Side-chain swaps in a minibinder against a Chlamydiia HsdR N-terminal domain protein

The target was the type I restriction enzyme HsdR N-terminal domain-containing protein from Chlamydiia.

Target sequence: MASSPQNKKIYDSIRKKWVIATPEELVRQKILNLLTHELGYPSHAIAIEKKLSELPHLQKGEVPLRRLDILCYETETFRPLLLIECKGIPLQEKMLAQVMGYNAFIKAPLICLANDGEFLLGWEDPKRVMTLDRLPSYRELCNETSGMGETRIS

Starting binder: MVLFFRNKEENGRPFVEVIVFLNGDFIRVNVYPYPRIEIYIDPGADVSEEEKEEIRRLIREVMERQ

Predicted structure:
Amino acid sequence: MASSPQNKKIYDSIRKKWVIATPEELVRQKILNLLTHELGYPSHAIAIEKKLSELPHLQKGEVPLRRLDILCYETETFRPLLLIECKGIPLQEKMLAQVMGYNAFIKAPLICLANDGEFLLGWEDPKRVMTLDRLPSYRELCNETSGMGETRIS
Amino acid sequence: MVLFFRNKEENGRPFVEVIVFLNGDFIRVNVYPYPRIEIYIDPGADVSEEEKEEIRRLIREVMERQ
Repeated sequence: MASSPQNKKIYDSIRKKWVIATPEELVRQKILNLLTHELGYPSHAIAIEKKLSELPHLQKGEVPLRRLDILCYETETFRPLLLIECKGIPLQEKMLAQVMGYNAFIKAPLICLANDGEFLLGWEDPKRVMTLDRLPSYRELCNETSGMGETRIS
Repeated sequence: MVLFFRNKEENGRPFVEVIVFLNGDFIRVNVYPYPRIEIYIDPGADVSEEEKEEIRRLIREVMERQ
């Protein structure tokens, strides 16, 4: 029998360390691979397992003493784009309330709750819903959200 | 109002489950896009008729944009 998930480690190329391959960690690694290798999200602009208090755009108020799972930023403006919460168990409605609570502070336009078999995608502005059952690419998401505060250069 | 989307299937029939966050509650809505968009709000949802119409209008706009 192969080693148990608690004892097996896999390499995280973004955090540059070995991590224990729990069920949740396997989901996180699958999503990180999809984001960086297929969807074009810059790895240097992905925060992984950071405390909310450690996020550079959240400094002045009190935030919950919790860690986010995955947060993708736009590189040029350093604005949040996509918050993803990974679960090693079936998705439950209470998890949506939790991730929405985090996003009240983070303010990413797109949130995702994911496990091994499915995604739930939450677009904060229903008039800007681009995708229903797939994560958008980095370019797609940047373009869709650019009108929310983008300044013309010319 | 925040809308969460996932594809689901029951008895071989595909549909889109939309979870609507409204007034602090989550409301389940089943959307069947073919042959025409049909939107079924959970009959047990504690929402007014005005809120139901807004949910239907918003979901229809989202589905038509796809």

All structures and binding outcomes here came from a prediction model, and none was measured in the lab.

The first variant swapped V to T at position 2, in the binder's first strand, where valine had rested against target M100. Predicted affinity was higher, and the swap was kept. Threonine held the M100 contact and added a hydrogen bond to target E124. It likely helped by offering a hydroxyl while keeping valine's branched, strand-friendly shape.

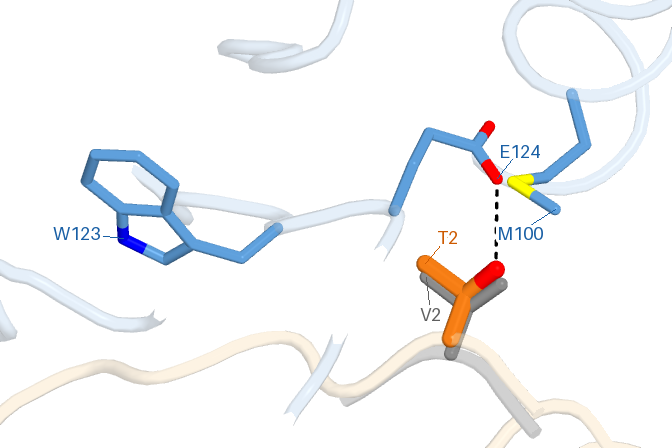
V to T at position 2 beside target M100, W123 and E124, with the old side chain gray, the new one orange and target residues blue. Here and below, any dashes link polar atoms that lie close in one sampled model; some don't hold up in repeat predictions, and the text doesn't count them.

Next came two swaps together, T back to V at position 2 and F to D at position 5. Binder T2 had touched target M100 and E124, while F5 had paired its backbone with target L121 and laid its ring against W123, V129 and L132. The pair was predicted to be severely damaging and was dropped. The model could not place the binder reliably. A charge in that hydrophobic patch was a plausible cause, though the aspartate was not tested alone.

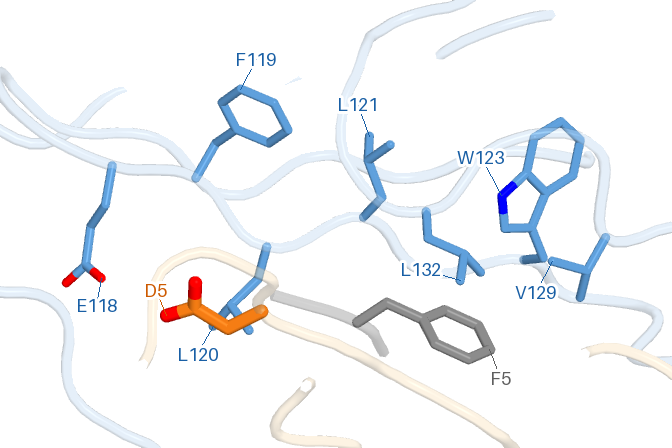
F to D at position 5, overlaid on the earlier pose, with target L121, W123, V129 and L132.

Another variant swapped N to Q at position 7, where the first-strand asparagine had hydrogen-bonded to target D133. This was predicted to be advantageous and joined T2 in the best design so far. Glutamine stayed against D133 and bonded to the backbone of target L132, probably thanks to its extra reach. Binder R65 also gained a bond to the backbone of target K127.

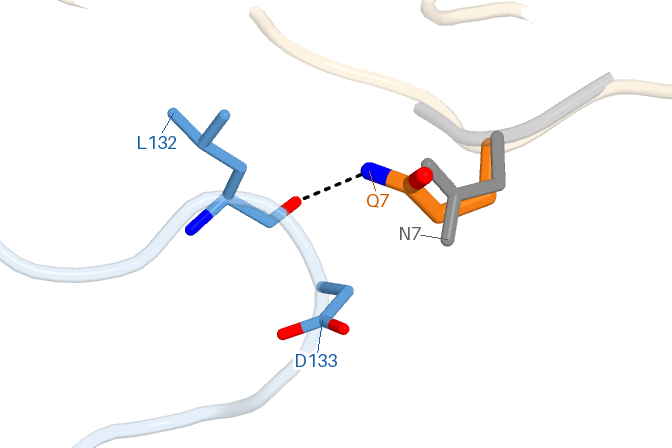
N to Q at position 7, with target L132 and D133.

F to Q at position 5 replaced the ring lying against target W123, V129 and L132. Predicted affinity was far lower, so phenylalanine stayed. No dependable binding pose emerged, which suggested that even an uncharged polar group suited this greasy patch poorly.

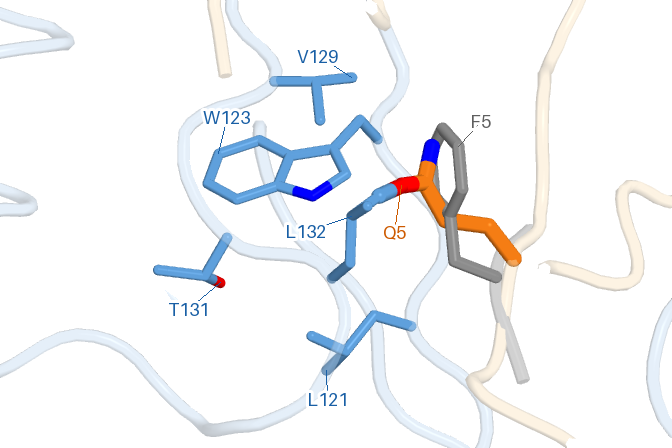
F to Q at position 5, near target L121, W123, V129 and L132.

F to Y at position 5 added a hydroxyl to the same ring. The swap was predicted to be tolerated but brought no real gain and was not kept. Tyrosine preserved all of phenylalanine's contacts, presumably because the ring was retained. Elsewhere, binder V62 gained contact with target P126 and binder Q66 bonded to the target V129 backbone, while the bonds from binder T2 to target E124 and binder L3 to target W123 disappeared. These changes may have offset each other.

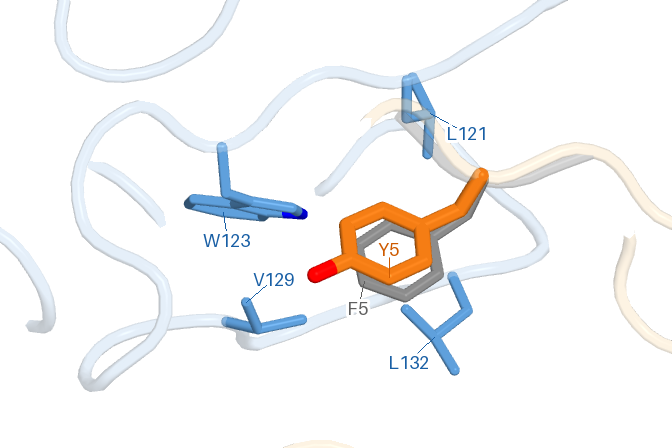
F to Y at position 5, with target L121, W123, V129 and L132.

F to E at position 5 then put an acid where the ring had met those hydrophobic target residues. Predicted affinity fell steeply, and the swap was discarded. The binder's placement was again uncertain, consistent with the cost of stripping water from a charge next to nonpolar side chains.

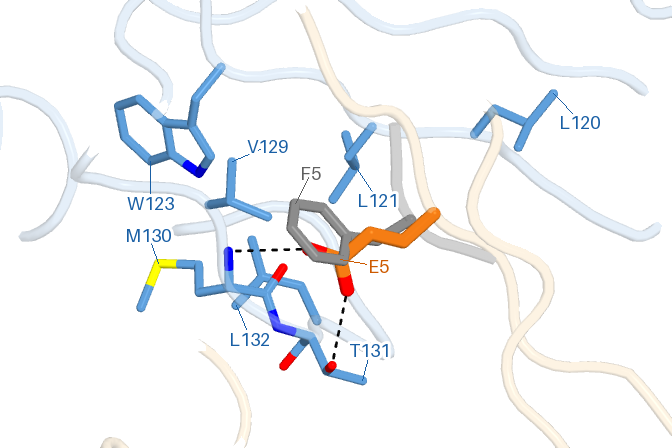
F to E at position 5, among target residues including L121, W123, V129 and L132.

F to L at position 5 offered the same patch a smaller hydrophobic group. It was predicted to be strongly damaging and was set aside. Leucine kept the backbone bond to target L121 and touched V129 and L132, but no longer reached W123. Target L132 also lost its bond from binder Q7 and its contact with binder M63. Hydrophobicity alone apparently could not replace the ring's size and flat shape.

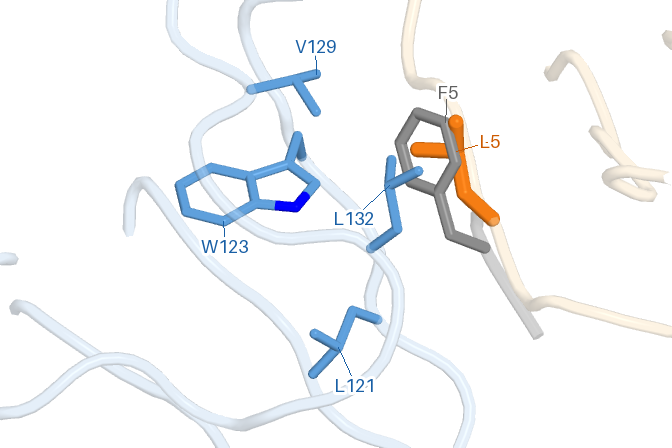
F to L at position 5, with target L121, W123, V129 and L132.

In the binder's helix, R to K at position 65 replaced an arginine that had bonded to the backbones of target K127 and V129 and formed a salt bridge with E144. Predicted affinity was essentially unchanged, and arginine stayed. Lysine only grazed K127, so those polar links probably contributed little net binding, as is common where water competes for them.

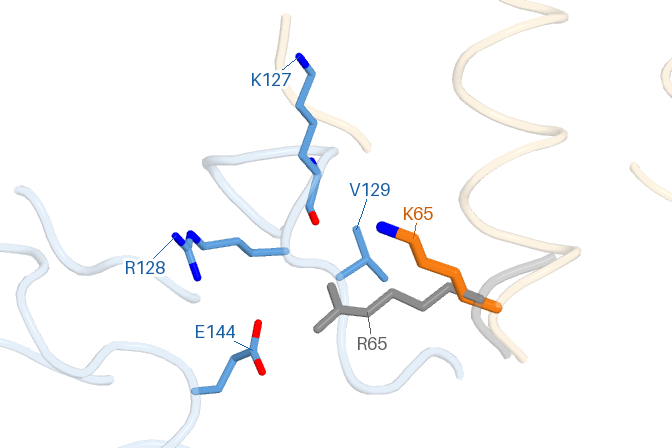
R to K at position 65, with target K127, R128, V129 and E144.

Also in the helix, L to T at position 58 changed a residue with no consistent target contact in the best design so far. Predicted affinity rose, and threonine was carried forward. It settled against target P126, while binder R65 lost its bond to the target K127 backbone. The shorter side chain may have fitted more comfortably beside this target loop.

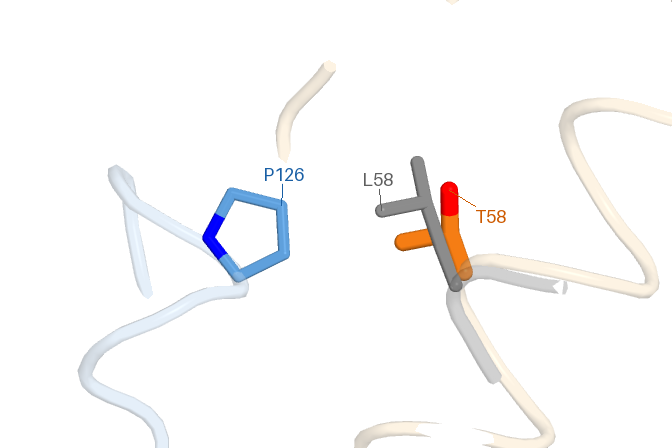
L to T at position 58, with target P126.

Back on the first strand, L to F at position 3 altered a residue that had paired its backbone with target W123 and touched P126. The variant had much lower predicted affinity and was dropped. Phenylalanine only brushed target L121, G122 and W123, and binder T2 and Q7 lost their hydrogen bonds to the target. The bulkier ring may have disturbed the strand pairing.

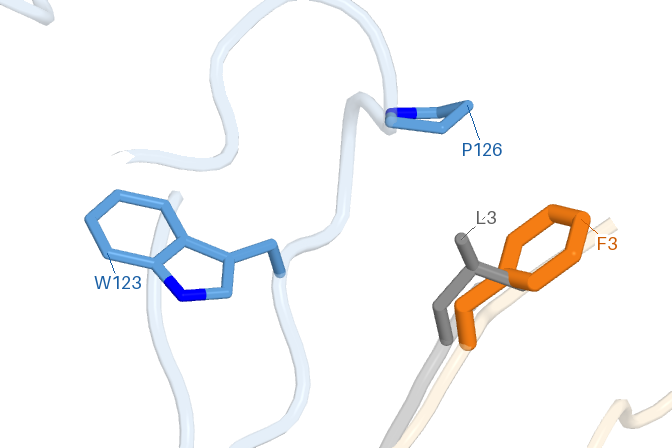
L to F at position 3, with target W123 and P126.

The next variant combined D to K at position 25 with Y to F at position 40, in the binder's third and fourth strands. Neither old residue had held a lasting target contact. Together the swaps were predicted to be advantageous, and both were kept. The new residues made no lasting contact either, so the contacts did not explain the gain, and neither swap could be credited alone.

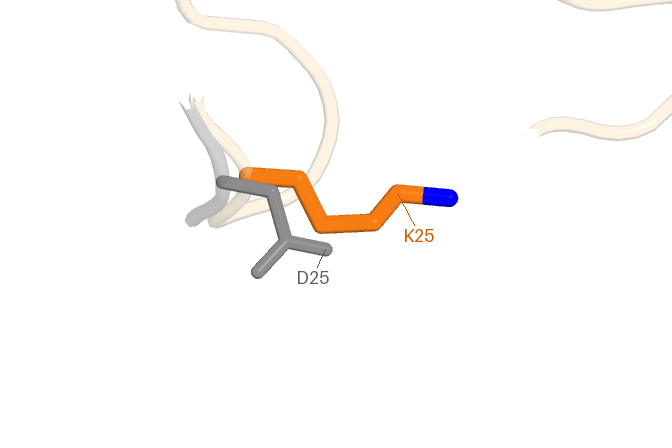
D to K at position 25, with no target residue close enough to draw.

Q to M at position 7 removed the amide that had bonded to the target L132 backbone beside D133. Predicted affinity held about level, and glutamine remained. Methionine lay against both target residues, so nonpolar contact perhaps made up for the missing bond.

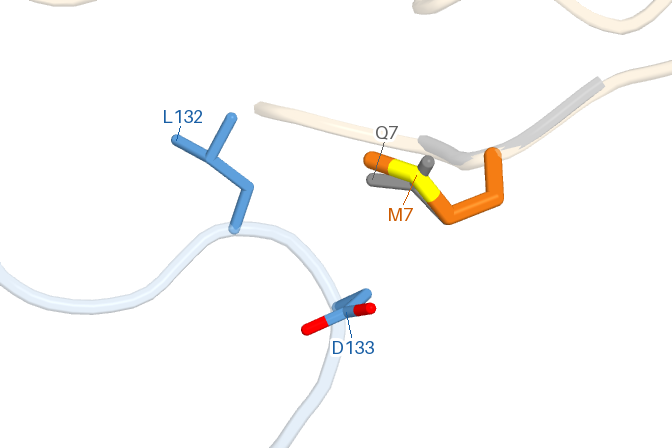
Q to M at position 7, with target L132 and D133.

L to Y at position 3 revisited the leucine beside target W123 and P126. Predicted affinity was lower, and leucine stayed. Tyrosine kept both the backbone bond and the P126 contact, though neighboring binder T2 no longer nestled against target E124. Crowding by the ring was a possible reason.

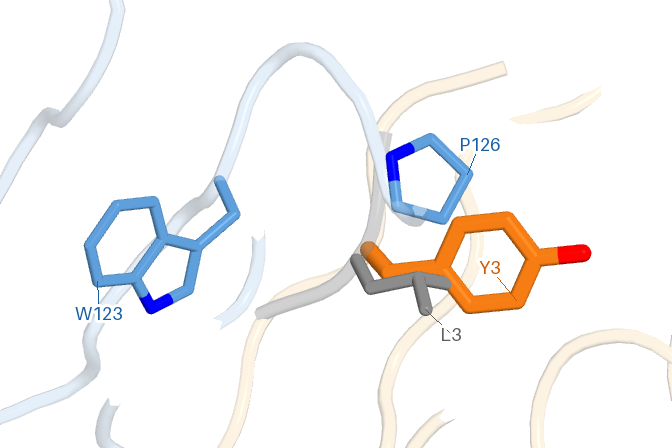
L to Y at position 3, with target W123 and P126.

L to F at position 3 was then tried again, replacing the same leucine in a binder now carrying K25 and F40. It was predicted to be highly damaging and was not kept. This time the bond to target W123 and the P126 contact survived, so the contacts did not account for the loss. Still, every aromatic swap here had fared worse than leucine.

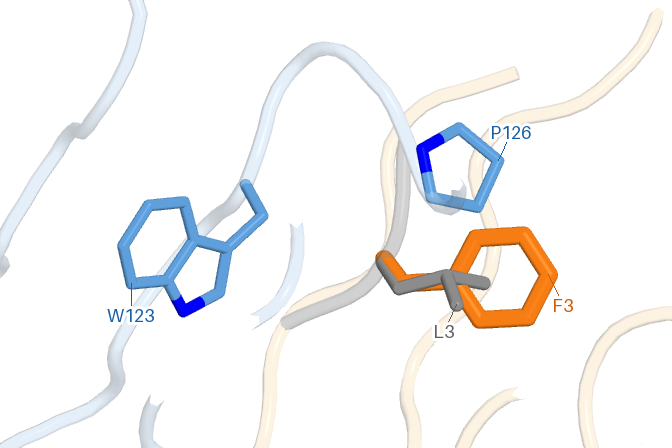
L to F at position 3 in the later design, with target W123 and P126.

F to W at position 5 was paired with I to V at position 19. The phenylalanine had touched target W123, V129 and L132, and the second-strand isoleucine had touched target L96. Predicted affinity dropped sharply, and both swaps were discarded. Valine still reached L96, whereas tryptophan kept only the L121 backbone bond and the L132 contact. Binder F4 and R6 gained contacts with target L120 and E118, respectively, but binder T2 and L3 lost their hydrogen bonds to the target. The larger ring may have shifted the strand, although neither swap was tested alone.

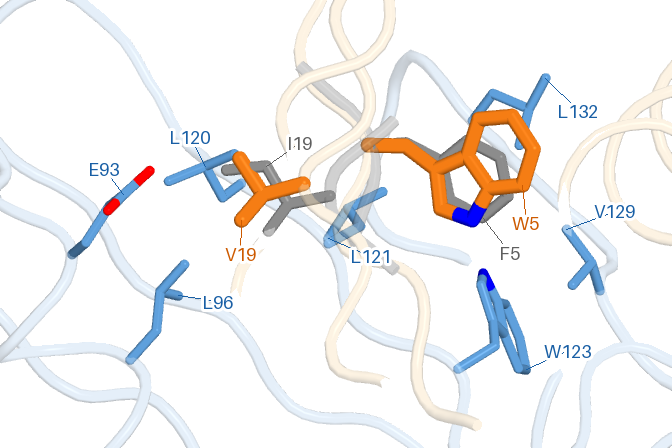
F to W at position 5 and I to V at position 19, with target residues including L96, L121, W123, V129 and L132.

R to A at position 6 trimmed a first-strand arginine that had formed a salt bridge with target E118 and touched L120. The swap was predicted to be tolerated, without a gain, so arginine stayed. Alanine still touched L120, suggesting that the salt bridge was dispensable.

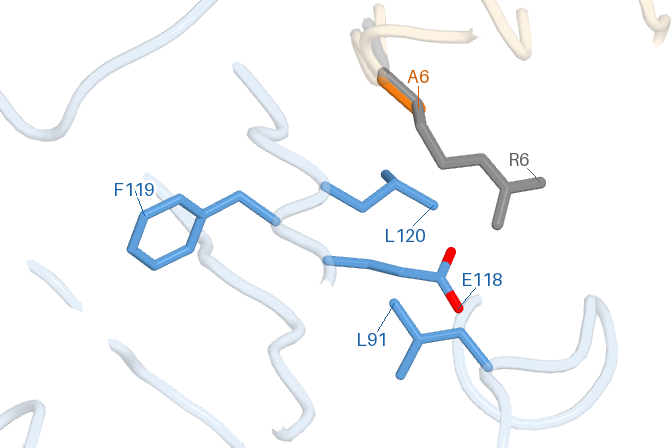
R to A at position 6, with target L91, E118, F119 and L120.

The best design overall carried T2, Q7, K25, F40 and T58. Its predicted affinity was far higher than the starting binder's, and its interface was modelled with confidence.

Final binder: MTLFFRQKEENGRPFVEVIVFLNGKFIRVNVYPYPRIEIFIDPGADVSEEEKEEIRRTIREVMERQ

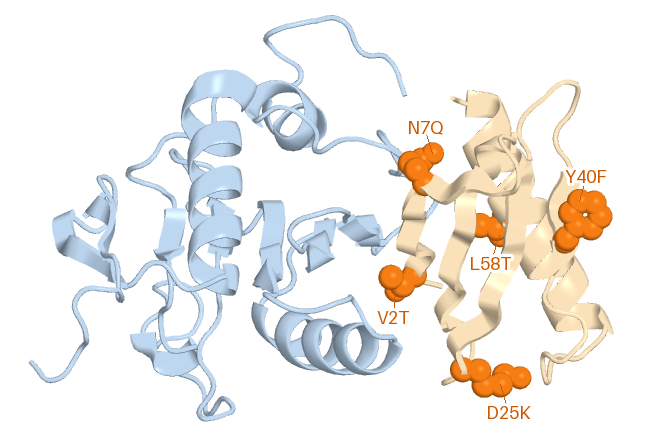
The final complex, with the target pale blue, the binder pale orange and side chains that differ from the start as orange spheres.

The predictions favored a binder whose first strand paired with the target backbone at L121 and W123. Binder position 5 needed a six-membered aromatic ring, phenylalanine or tyrosine, against target W123, V129 and L132, and position 3 did best with leucine beside target P126. Binder F4, I19, F21 and F26 covered the target helix around L96 and M100, though none was varied alone.

Around that core, the predictions favored threonine at binder positions 2 and 58, glutamine or methionine over asparagine at 7, and K25 with F40 as a pair. The salt bridges from positions 6 and 65 appeared optional. The predictions argued against acids, glutamine or leucine at position 5, tryptophan there combined with valine at 19, and aromatic rings at position 3.